# Mutating an antibody Fv against a Halieaceae acyl-CoA thioesterase

The target, acyl-CoA thioesterase from Halieaceae: MPAFETTIKPRFYETDGLGHISNTVIPAWFEIGRTEFLQSLAGGPGARRRVWLTASIQIDYVAETFYGSDVSVRVTDVKVGNTSLTLFGELWQDGKLTARGSSVLVHMAGEGGGKAPVPDDIREAIAAQFA

The starting Fv, numbered sequentially along each chain: VH: EVQLQQSGAELVKPGASVKLSCTASGFTSSVILIHWVKQRPEQGLEWIGRIFISDGHKKYDPKFQGKATITADTSSNTAYLQLSSLTSEDTAVYYCARNVPIDYWGQGTTLTVSS VL: DIVLTQSQKFMSTSVGDRVSVTCKASQNVGNKLAWYQQKPGQSPKALIYSASNRYSGVPDRFTGSGSGTDFTLTISNVQSEDLAEYFCQQYSNGLLTFGGGTKLEIK

Backbone model:
Amino acid sequence: MPAFETTIKPRFYETDGLGHISNTVIPAWFEIGRTEFLQSLAGGPGARRRVWLTASIQIDYVAETFYGSDVSVRVTDVKVGNTSLTLFGELWQDGKLTARGSSVLVHMAGEGGGKAPVPDDIREAIAAQFA
Amino acid sequence: EVQLQQSGAELVKPGASVKLSCTASGFTSSVILIHWVKQRPEQGLEWIGRIFISDGHKKYDPKFQGKATITADTSSNTAYLQLSSLTSEDTAVYYCARNVPIDYWGQGTTLTVSS
Amino acid sequence: DIVLTQSQKFMSTSVGDRVSVTCKASQNVGNKLAWYQQKPGQSPKALIYSASNRYSGVPDRFTGSGSGTDFTLTISNVQSEDLAEYFCQQYSNGLLTFGGGTKLEIK
């Protein structure tokens, strides 16, 4: 079971000329997944604000993703560094893996600050969620 | 299946040091949080501190600073508790435990400090 | 420092009764309170997290309630296997602290 999962209903305008979901949409869906995951760790709206900057993303397109069926966006693991998180994710449609990816996010000390250690409450939440 | 396996009972002399171990297995995550907790006979539970095994990120209860040193070995998923300058007050059962809040406890290690 | 006080050190009850174990925090801990059961000769076992949520496998006769500073673990329809010491624990401030414990004796 993935530690975090959310469902996306594909939109018609997200299709390519071949009836598949455009490969440029897939990164945006991963971003939705990681954004919702990070919010869930922080305890939702009104919790302590955190600034995360995306340093890199990697996506492997394993199979075509189609319009007409819901897509599951999953966060499957997290690697915690001193000032960064590496989030691992998957897209699933109709019981099949269609994409696999990772994102490196760097924690920043408020507006205009430099890198800062990953907060303890975020570390604890990740440990509990992926147990 | 998640398990926390602790090292065996220890009998040590006052003034010595001891190093207790806790090996984590059955985890699916790369983020493993281990606590150390002291329980003396007929006394409550005292939190010593905790460590994230993967990067050694640690925190102590202030009253155990100087007495306890928590370390970890990432390759073996093992956390360690070293206690220094042992006295009879250190005679206790020591538990490792995981997560916040704690959701699993090891079997405990009995430490006896005796002359 | 957050201090947790379990005012009853010992409680005695009978099978089938309802008993309540109390825990008072010296400061507001929100819902960041857990309950543990420790049977004689055993490690503690997790019962309740976030004040009122049971862990999987914990019988529903164990109920947690309260928030802020006043918390209660209620055991309804007490069974002989509930003979144990019960500890509260707070985790609101990055440090873990435990209550002094309440020993439940079954007549």
């Amino acid at each position: 079971m993935p530690a975090f999962e959310t469902t996306i209903k594909p939109r018609f305008y997200e299709t390519d000329g071949l009836g598949h979901i455009s490969n440029t949409v897939i990164p945006a869906w991963f971003e939705i997944g990681r954004t919702e995951f990070l919010q869930s760790l922080a305890g939702g709206p009104g919790a302590r604000r955190r600034v995360w900057l995306t340093a890199s993303i990697q996506i492997d397109y394993v199979a075509e993703t189609f319009y007409g069926s819901d897509v599951s966006v999953r966060v499957t693991d997290v690697k915690v560094g001193n000032t960064s998180l590496t989030l691992f994710g998957e897209l699933w449609q109709d019981g099949k893996l269609t994409a696999r990816g990772s994102s490196v996010l760097v924690h920043m000390a408020g507006e205009g600050g430099g890198k800062a250690p990953v907060p303890d409450d975020i570390r604890e939440a990740i440990a509990a969620q992926f147990a | 299946e998640v398990q926390l396996q602790q090292s065996g009972a220890e009998l040590v002399k006052p003034g010595a040091s001891v190093k207790l171990s806790c090996t984590a297995s059955g985890f699916t995550s790369s983020v493993i949080l281990i606590h150390w907790v002291k329980q003396r006979p007929e006394q409550g539970l005292e939190w010593i501190g905790r460590i994230f095994i993967s990067d050694g990120h640690k925190k102590y209860d202030p009253k155990f600073q100087g007495k306890a040193t928590i370390t970890a070995d990432t390759s073996s998923n093992t956390a360690y508790l070293q206690l220094s300058s042992l006295t009879s007050e250190d005679t206790a059962v020591y538990y490792c435990a995981r997560n916040v809040p704690i959701d699993y406890w090891g079997q405990g290690t009995t430490l006896t400090v005796s002359s | 420092d957050i201090v947790l006080t379990q005012s009853q050190k010992f409680m005695s009850t009978s099978v089938g009764d309802r008993v309540s174990v109390t825990c008072k925090a010296s400061q507001n801990v929100g819902n960041k309170l857990a309950w543990y059961q420790q049977k004689p000769g055993q490690s503690p076992k997790a019962l309740i997290y976030s004040a009122s949520n049971r862990y999987s496998g914990v019988p529903d006769r164990f109920t947690g309630s309260g928030s802020g500073t006043d918390f209660t673990l209620t055991i309804s329809n007490v069974q002989s296997e509930d003979l144990a010491e019960y500890f509260c624990q707070q985790y609101s401030n990055g440090l873990l602290t435990f209550g002094g414990g309440t020993k439940l004796e079954i007549k």

All structures and binding outcomes here came from computation, and none was measured.

## Heavy Thr28 to Val and heavy Phe52 to Ile

Against the target, the form with heavy Thr28 to Val and heavy Phe52 to Ile was predicted to perform far worse than the starting Fv. In CDR-H1, Thr28 had hydrogen-bonded to the backbone of target Phe130. In CDR-H2, Phe52 had rested against target Arg123 and Glu124.

Valine lacks threonine's hydroxyl, and isoleucine lacks a flat aromatic face. Either loss could have mattered, but the mutations came together and the variant could not be placed reliably on the target. The starting Fv remained the working design.

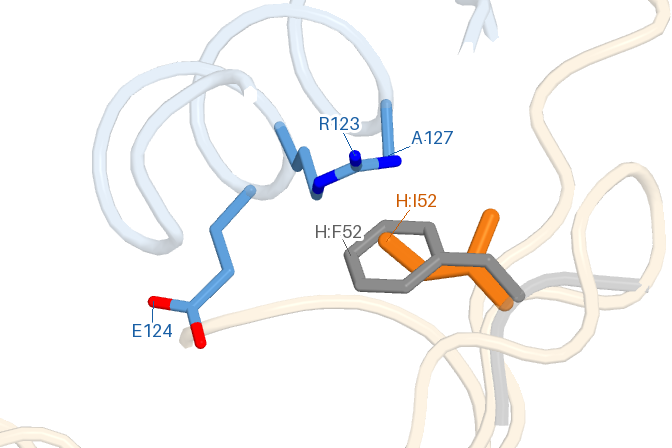
Heavy Phe52 to Ile, with the old side chain in gray, the new one in orange, and target Arg123, Glu124 and Ala127 in blue. Throughout, dashed lines are the polar contacts of just the one model drawn; the description keeps to bonds found in a majority of the models.

## Heavy Leu33 to Gly

The heavy Leu33 to Gly variant seemed, in the model, to bind far less strongly than the working design. This CDR-H1 leucine had only grazed target Glu124 and Ala127, which hardly explained why no dependable complex emerged without it. Glycine removes the side chain and frees the backbone, so it may have destabilized the loop. Leucine was kept.

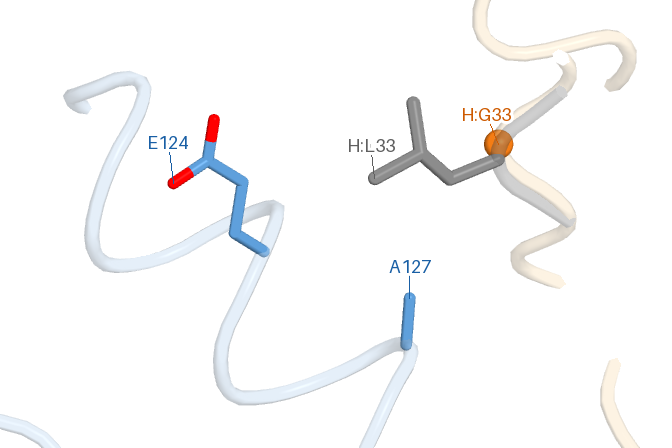
Heavy Leu33 to Gly, beside target Glu124 and Ala127.

## Heavy Phe52 to Trp and heavy His57 to Tyr

When heavy Phe52 to Trp and heavy His57 to Tyr went into CDR-H2, predicted affinity rose. Where Phe52 had met target Arg123 and Glu124, the larger Trp52 lay against Val80, Arg123 and Ala127, spanning a strand and a helix. Tyr57 kept histidine's hydrogen bond to target Asp120 and its contact with Arg123, and also packed against Asp120.

Heavy CDR-H1 adjusted too. Its Ser30 gained hydrogen bonds to target Asp77, its Val31 traded target Val80 and Ala127 for Phe130, and its Thr28 lost the bond to Phe130. The larger rings probably covered the surface better, though neither mutation could be credited alone. This variant became the working design.

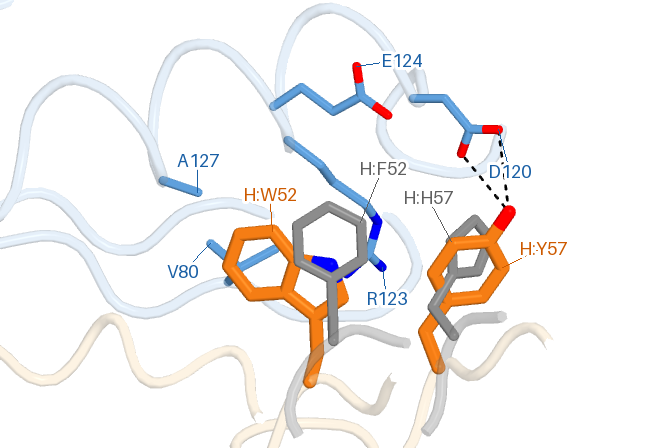
Heavy Phe52 to Trp and His57 to Tyr, with target Val80, Asp120, Arg123, Glu124 and Ala127.

## Heavy Ser30 to Leu

Heavy Ser30 to Leu was assessed, and the binder was predicted to outperform the working design. Serine had bonded to target Asp77 through both backbone and side chain. Leucine kept the backbone bond and settled against target Asp77, Lys79 and Phe88, all in strands.

A lysine's hydrocarbon stem and a phenylalanine ring offer nonpolar surface, and covering it likely outweighed the lost hydroxyl. The mutation was carried forward.

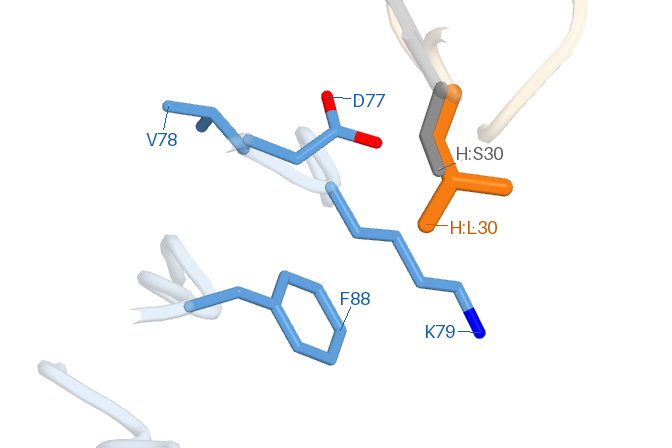
Heavy Ser30 to Leu, with target Asp77, Val78, Lys79 and Phe88.

## Heavy Arg50 to Tyr

The sequence containing heavy Arg50 to Tyr was computed to bind about as tightly as the working design. This CDR-H2 arginine had formed a salt bridge with target Glu124, whereas tyrosine found no lasting partner. Heavy Tyr57 also stopped packing against target Asp120.

The salt bridge apparently added little, as often happens when charges must shed water to pair. With nothing gained, Arg50 stayed.

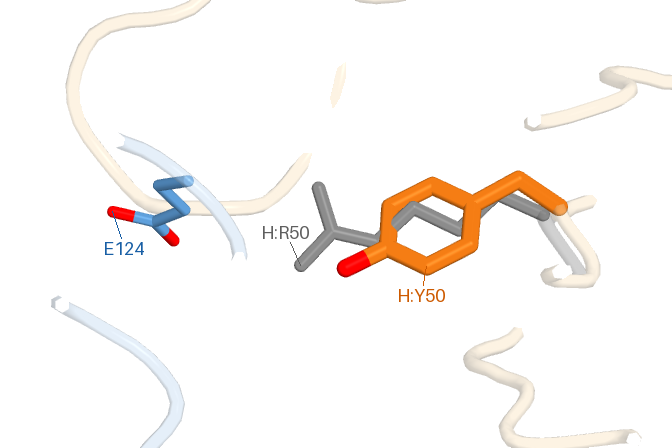
Heavy Arg50 to Tyr, near target Glu124.

## Heavy Val31 to Leu and heavy Ser54 to Asn

The form carrying heavy Val31 to Leu and heavy Ser54 to Asn performed far worse than the working design in the prediction. Val31 had nestled against target Val78, Ile126 and Phe130. Leu31 instead met Val80, Arg123, Ile126 and Ala127, and the binder shifted. Asn54 preserved serine's hydrogen bond to the backbone of target Val80.

Heavy Arg50 and Trp52 gained contacts along the target helix, but heavy Ser29 and Leu30 lost their hold on target Asp77. The longer leucine may have displaced CDR-H1, although the asparagine could also have contributed. Neither mutation was kept.

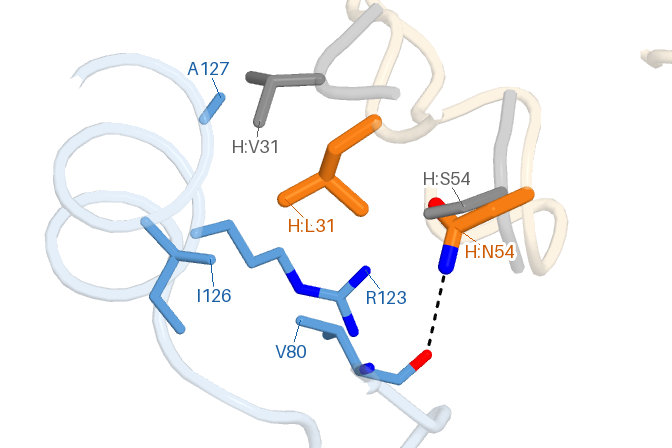
Heavy Val31 to Leu and Ser54 to Asn, with the old binder laid onto the new pose beside target Val80, Arg123, Ile126 and Ala127.

## Heavy Ser29 to Ile

As modelled, the heavy Ser29 to Ile variant appeared to bind far less strongly than the working design. Serine had hydrogen-bonded to target Asp77, and with isoleucine the binder's position became uncertain. A bulky hydrocarbon cannot donate a hydrogen bond to a carboxylate, and it may also have crowded the loop. Ser29 was retained.

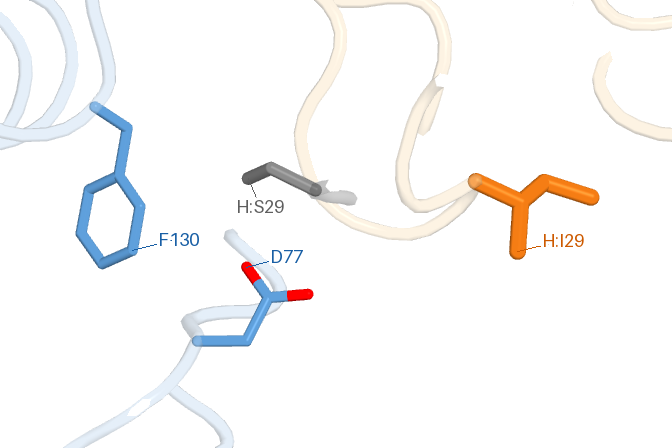
Heavy Ser29 to Ile, laid onto the earlier design's pose near target Asp77 and Phe130.

## Heavy Asp55 to Thr

Putting heavy Asp55 to Thr into the binder made predicted affinity fall steeply. This CDR-H2 aspartate had touched target Gly81, hydrogen-bonded to the backbone of Asn82 and formed a salt bridge with Arg123, linking a target loop to the helix.

The variant yielded no trustworthy complex. Neutral, branched threonine presumably could not reproduce that network, and the working design was unchanged.

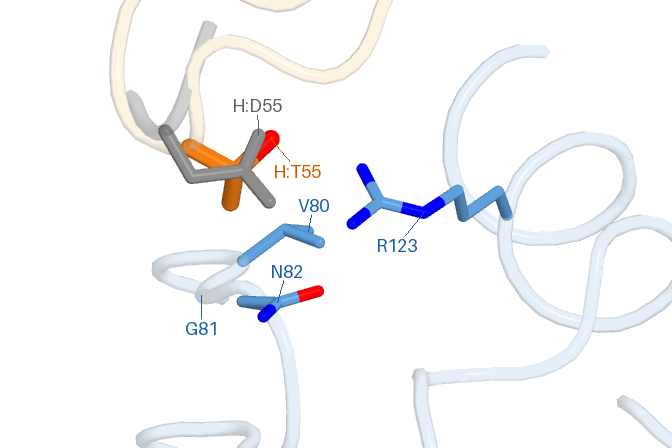
Heavy Asp55 to Thr, laid onto the earlier design's pose with target Val80, Gly81, Asn82 and Arg123.

## Heavy Leu30 to Trp and heavy Val31 to Phe

Assessed with heavy Leu30 to Trp and heavy Val31 to Phe, the binder was predicted to underperform the working design by a wide margin. Leu30 had covered target Asp77, Lys79 and Phe88, while Val31 had fitted against target Val78, Ile126 and Phe130.

No convincing arrangement replaced those contacts. Adjacent large rings may have needed more room than the surface offered, though their separate effects were unknown. Both mutations were dropped.

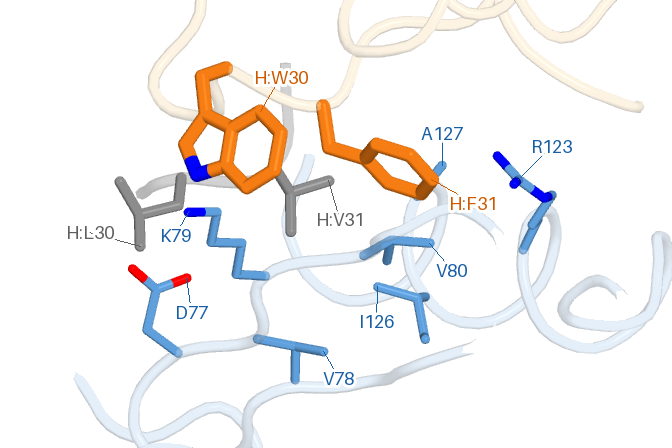
Heavy Leu30 to Trp and Val31 to Phe, with target residues including Asp77, Val78, Lys79 and Ile126.

## Heavy Asp55 to Ser

The sequence containing heavy Asp55 to Ser was predicted to bind far more loosely than the working design. Aspartate's contacts with target Gly81, Asn82 and Arg123 gave way to an unresolved interface. Serine is small and unbranched, so lost charge or reach seemed likelier than crowding as a cause shared with threonine. The variant was set aside.

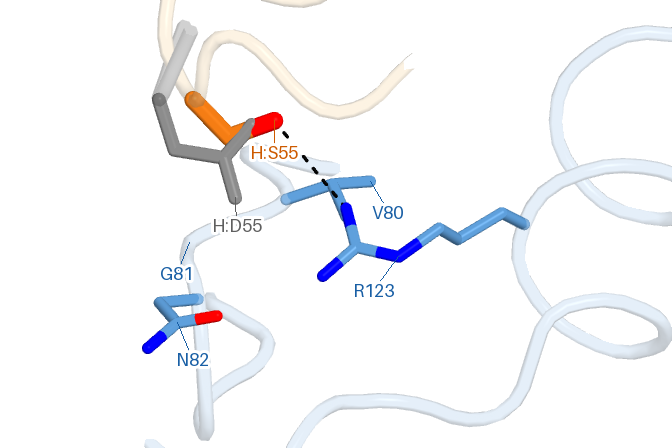
Heavy Asp55 to Ser, with target Val80, Gly81, Asn82 and Arg123.

## Heavy Asp55 to Glu

Against the target, the heavy Asp55 to Glu form was computed to fare far worse than the working design. Glutamate kept the negative charge that had paired with target Arg123, yet the model could not seat the variant reliably.

Its extra methylene may have carried the carboxylate out of register with the backbone of target Asn82. Together with threonine and serine, this suggested that the site needed both aspartate's charge and its length. Asp55 stayed.

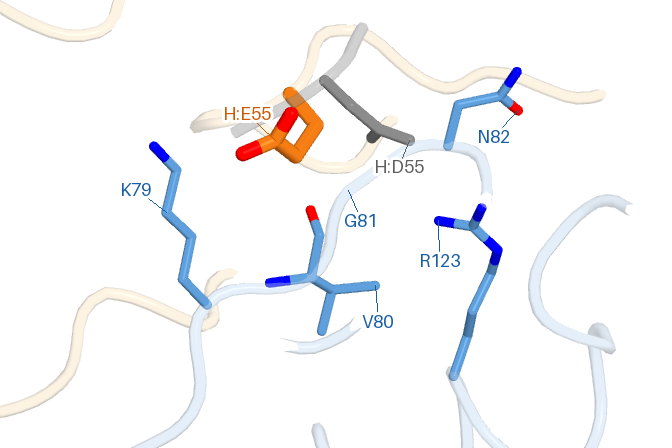
Heavy Asp55 to Glu, with target Lys79, Val80, Gly81, Asn82 and Arg123.

## Heavy Arg50 to Glu and light Gly94 to Lys

The variant with heavy Arg50 to Glu and light Gly94 to Lys seemed, by prediction, to bind less strongly than the working design. Heavy Glu50 lost arginine's salt bridge to target Glu124 and made no stable contact. In CDR-L3, Gly94 had only brushed target Glu124, whereas Lys94 leaned on target Asp120. Heavy Tyr57 lost its packing against that aspartate.

Because tyrosine had been tolerated at heavy position 50, the missing bridge was an unlikely sole cause. Glutamate may have been repelled by the acidic helix, or lysine may have intruded. Neither was adopted.

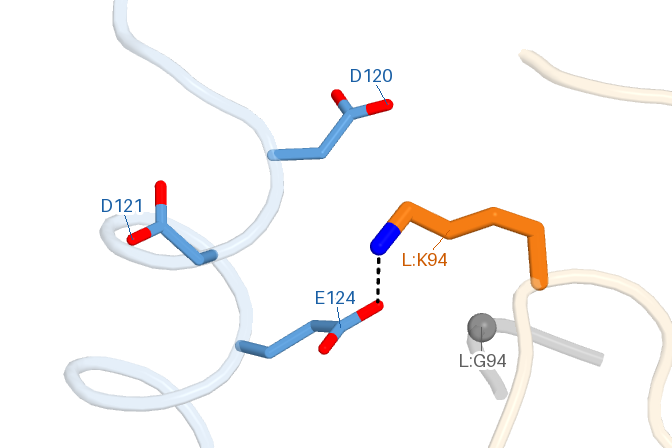
Light Gly94 to Lys, near target Asp120, Asp121 and Glu124.

## Heavy Tyr57 to Trp

When heavy Tyr57 to Trp was introduced, modelled affinity dropped far below that of the working design. Tryptophan still hydrogen-bonded to target Asp120 and touched Arg123, but its other packing moved from Asp120 to Pro117.

So modest a change did not explain so large a loss, though the wider ring may have fitted awkwardly. Tyr57 was kept.

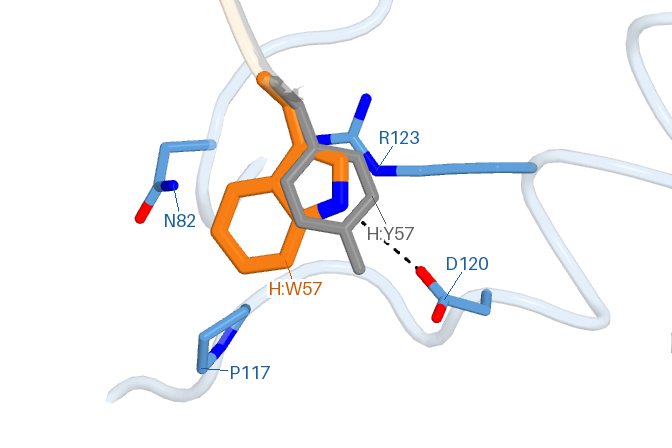
Heavy Tyr57 to Trp, with target Asn82, Pro117, Asp120 and Arg123.

## Heavy Asn99 to Val

With heavy Asn99 to Val, the binder outperformed the working design in the computed assessment. This CDR-H3 asparagine had only skimmed target Ala127, Phe130 and Ala131, and valine made no persistent contact itself.

The new contacts came from nearby residues: heavy Arg98 hydrogen-bonded to the backbone of target Ala127, and heavy Ile102 met target Ala131. Valine's branching restricts the backbone and may have favored a loop shape that presented them better. The mutation joined the working design.

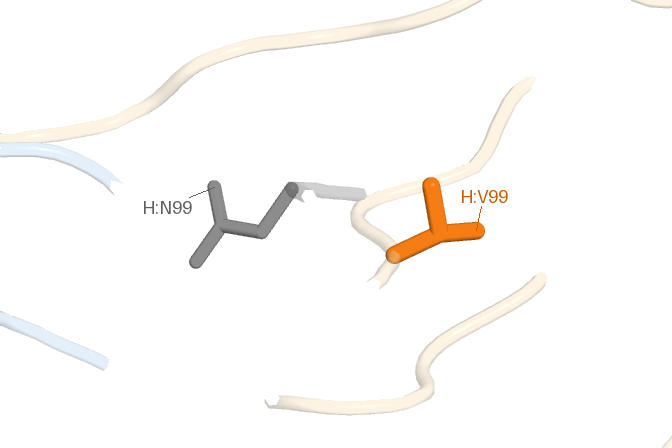
Heavy Asn99 to Val, with the old binder laid onto the new pose and no target residue close enough to draw.

## The final design

The best design combined heavy Ser30 to Leu, Phe52 to Trp, His57 to Tyr and Asn99 to Val, with the light chain unchanged. It was predicted to bind far better than the starting Fv, through a confidently modelled interface.

Its sequence: VH: EVQLQQSGAELVKPGASVKLSCTASGFTSLVILIHWVKQRPEQGLEWIGRIWISDGYKKYDPKFQGKATITADTSSNTAYLQLSSLTSEDTAVYYCARVVPIDYWGQGTTLTVSS VL: DIVLTQSQKFMSTSVGDRVSVTCKASQNVGNKLAWYQQKPGQSPKALIYSASNRYSGVPDRFTGSGSGTDFTLTISNVQSEDLAEYFCQQYSNGLLTFGGGTKLEIK

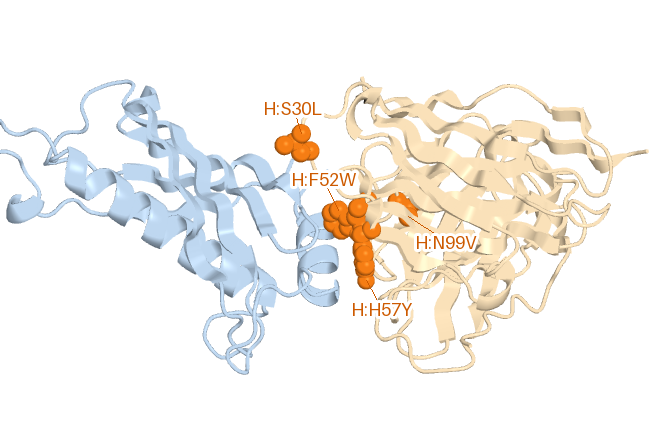
The whole final complex, with the target in pale blue, the binder in pale orange and the side chains that differ from the start as orange spheres.

## What this target wants from a binder

In heavy CDR-H1, the predictions favored a small hydrogen-bond donor at 29 for target Asp77, leucine at 30 for target Lys79 and Phe88, and compact valine at 31 for target Ile126 and Phe130.

In heavy CDR-H2, they favored Trp52 and Tyr57 together around target Arg123, with the short, acidic Asp55 pairing with its charge. Heavy Ser54 bonded to the backbone of target Val80 and heavy Lys59 paired with target Asp120, though neither was tested alone. In heavy CDR-H3, Val99 seemed to help indirectly, while Arg98, Pro101 and Ile102 met the end of the target helix.

The predictions argued against replacing heavy Asp55, even with glutamate, and against isoleucine at heavy 29, glycine at heavy 33 or tryptophan at heavy 57. Extra bulk at heavy 30 and 31, asparagine at heavy 54, an acid at heavy 50 and lysine at light 94 also looked unfavorable, but that evidence came only from paired mutations.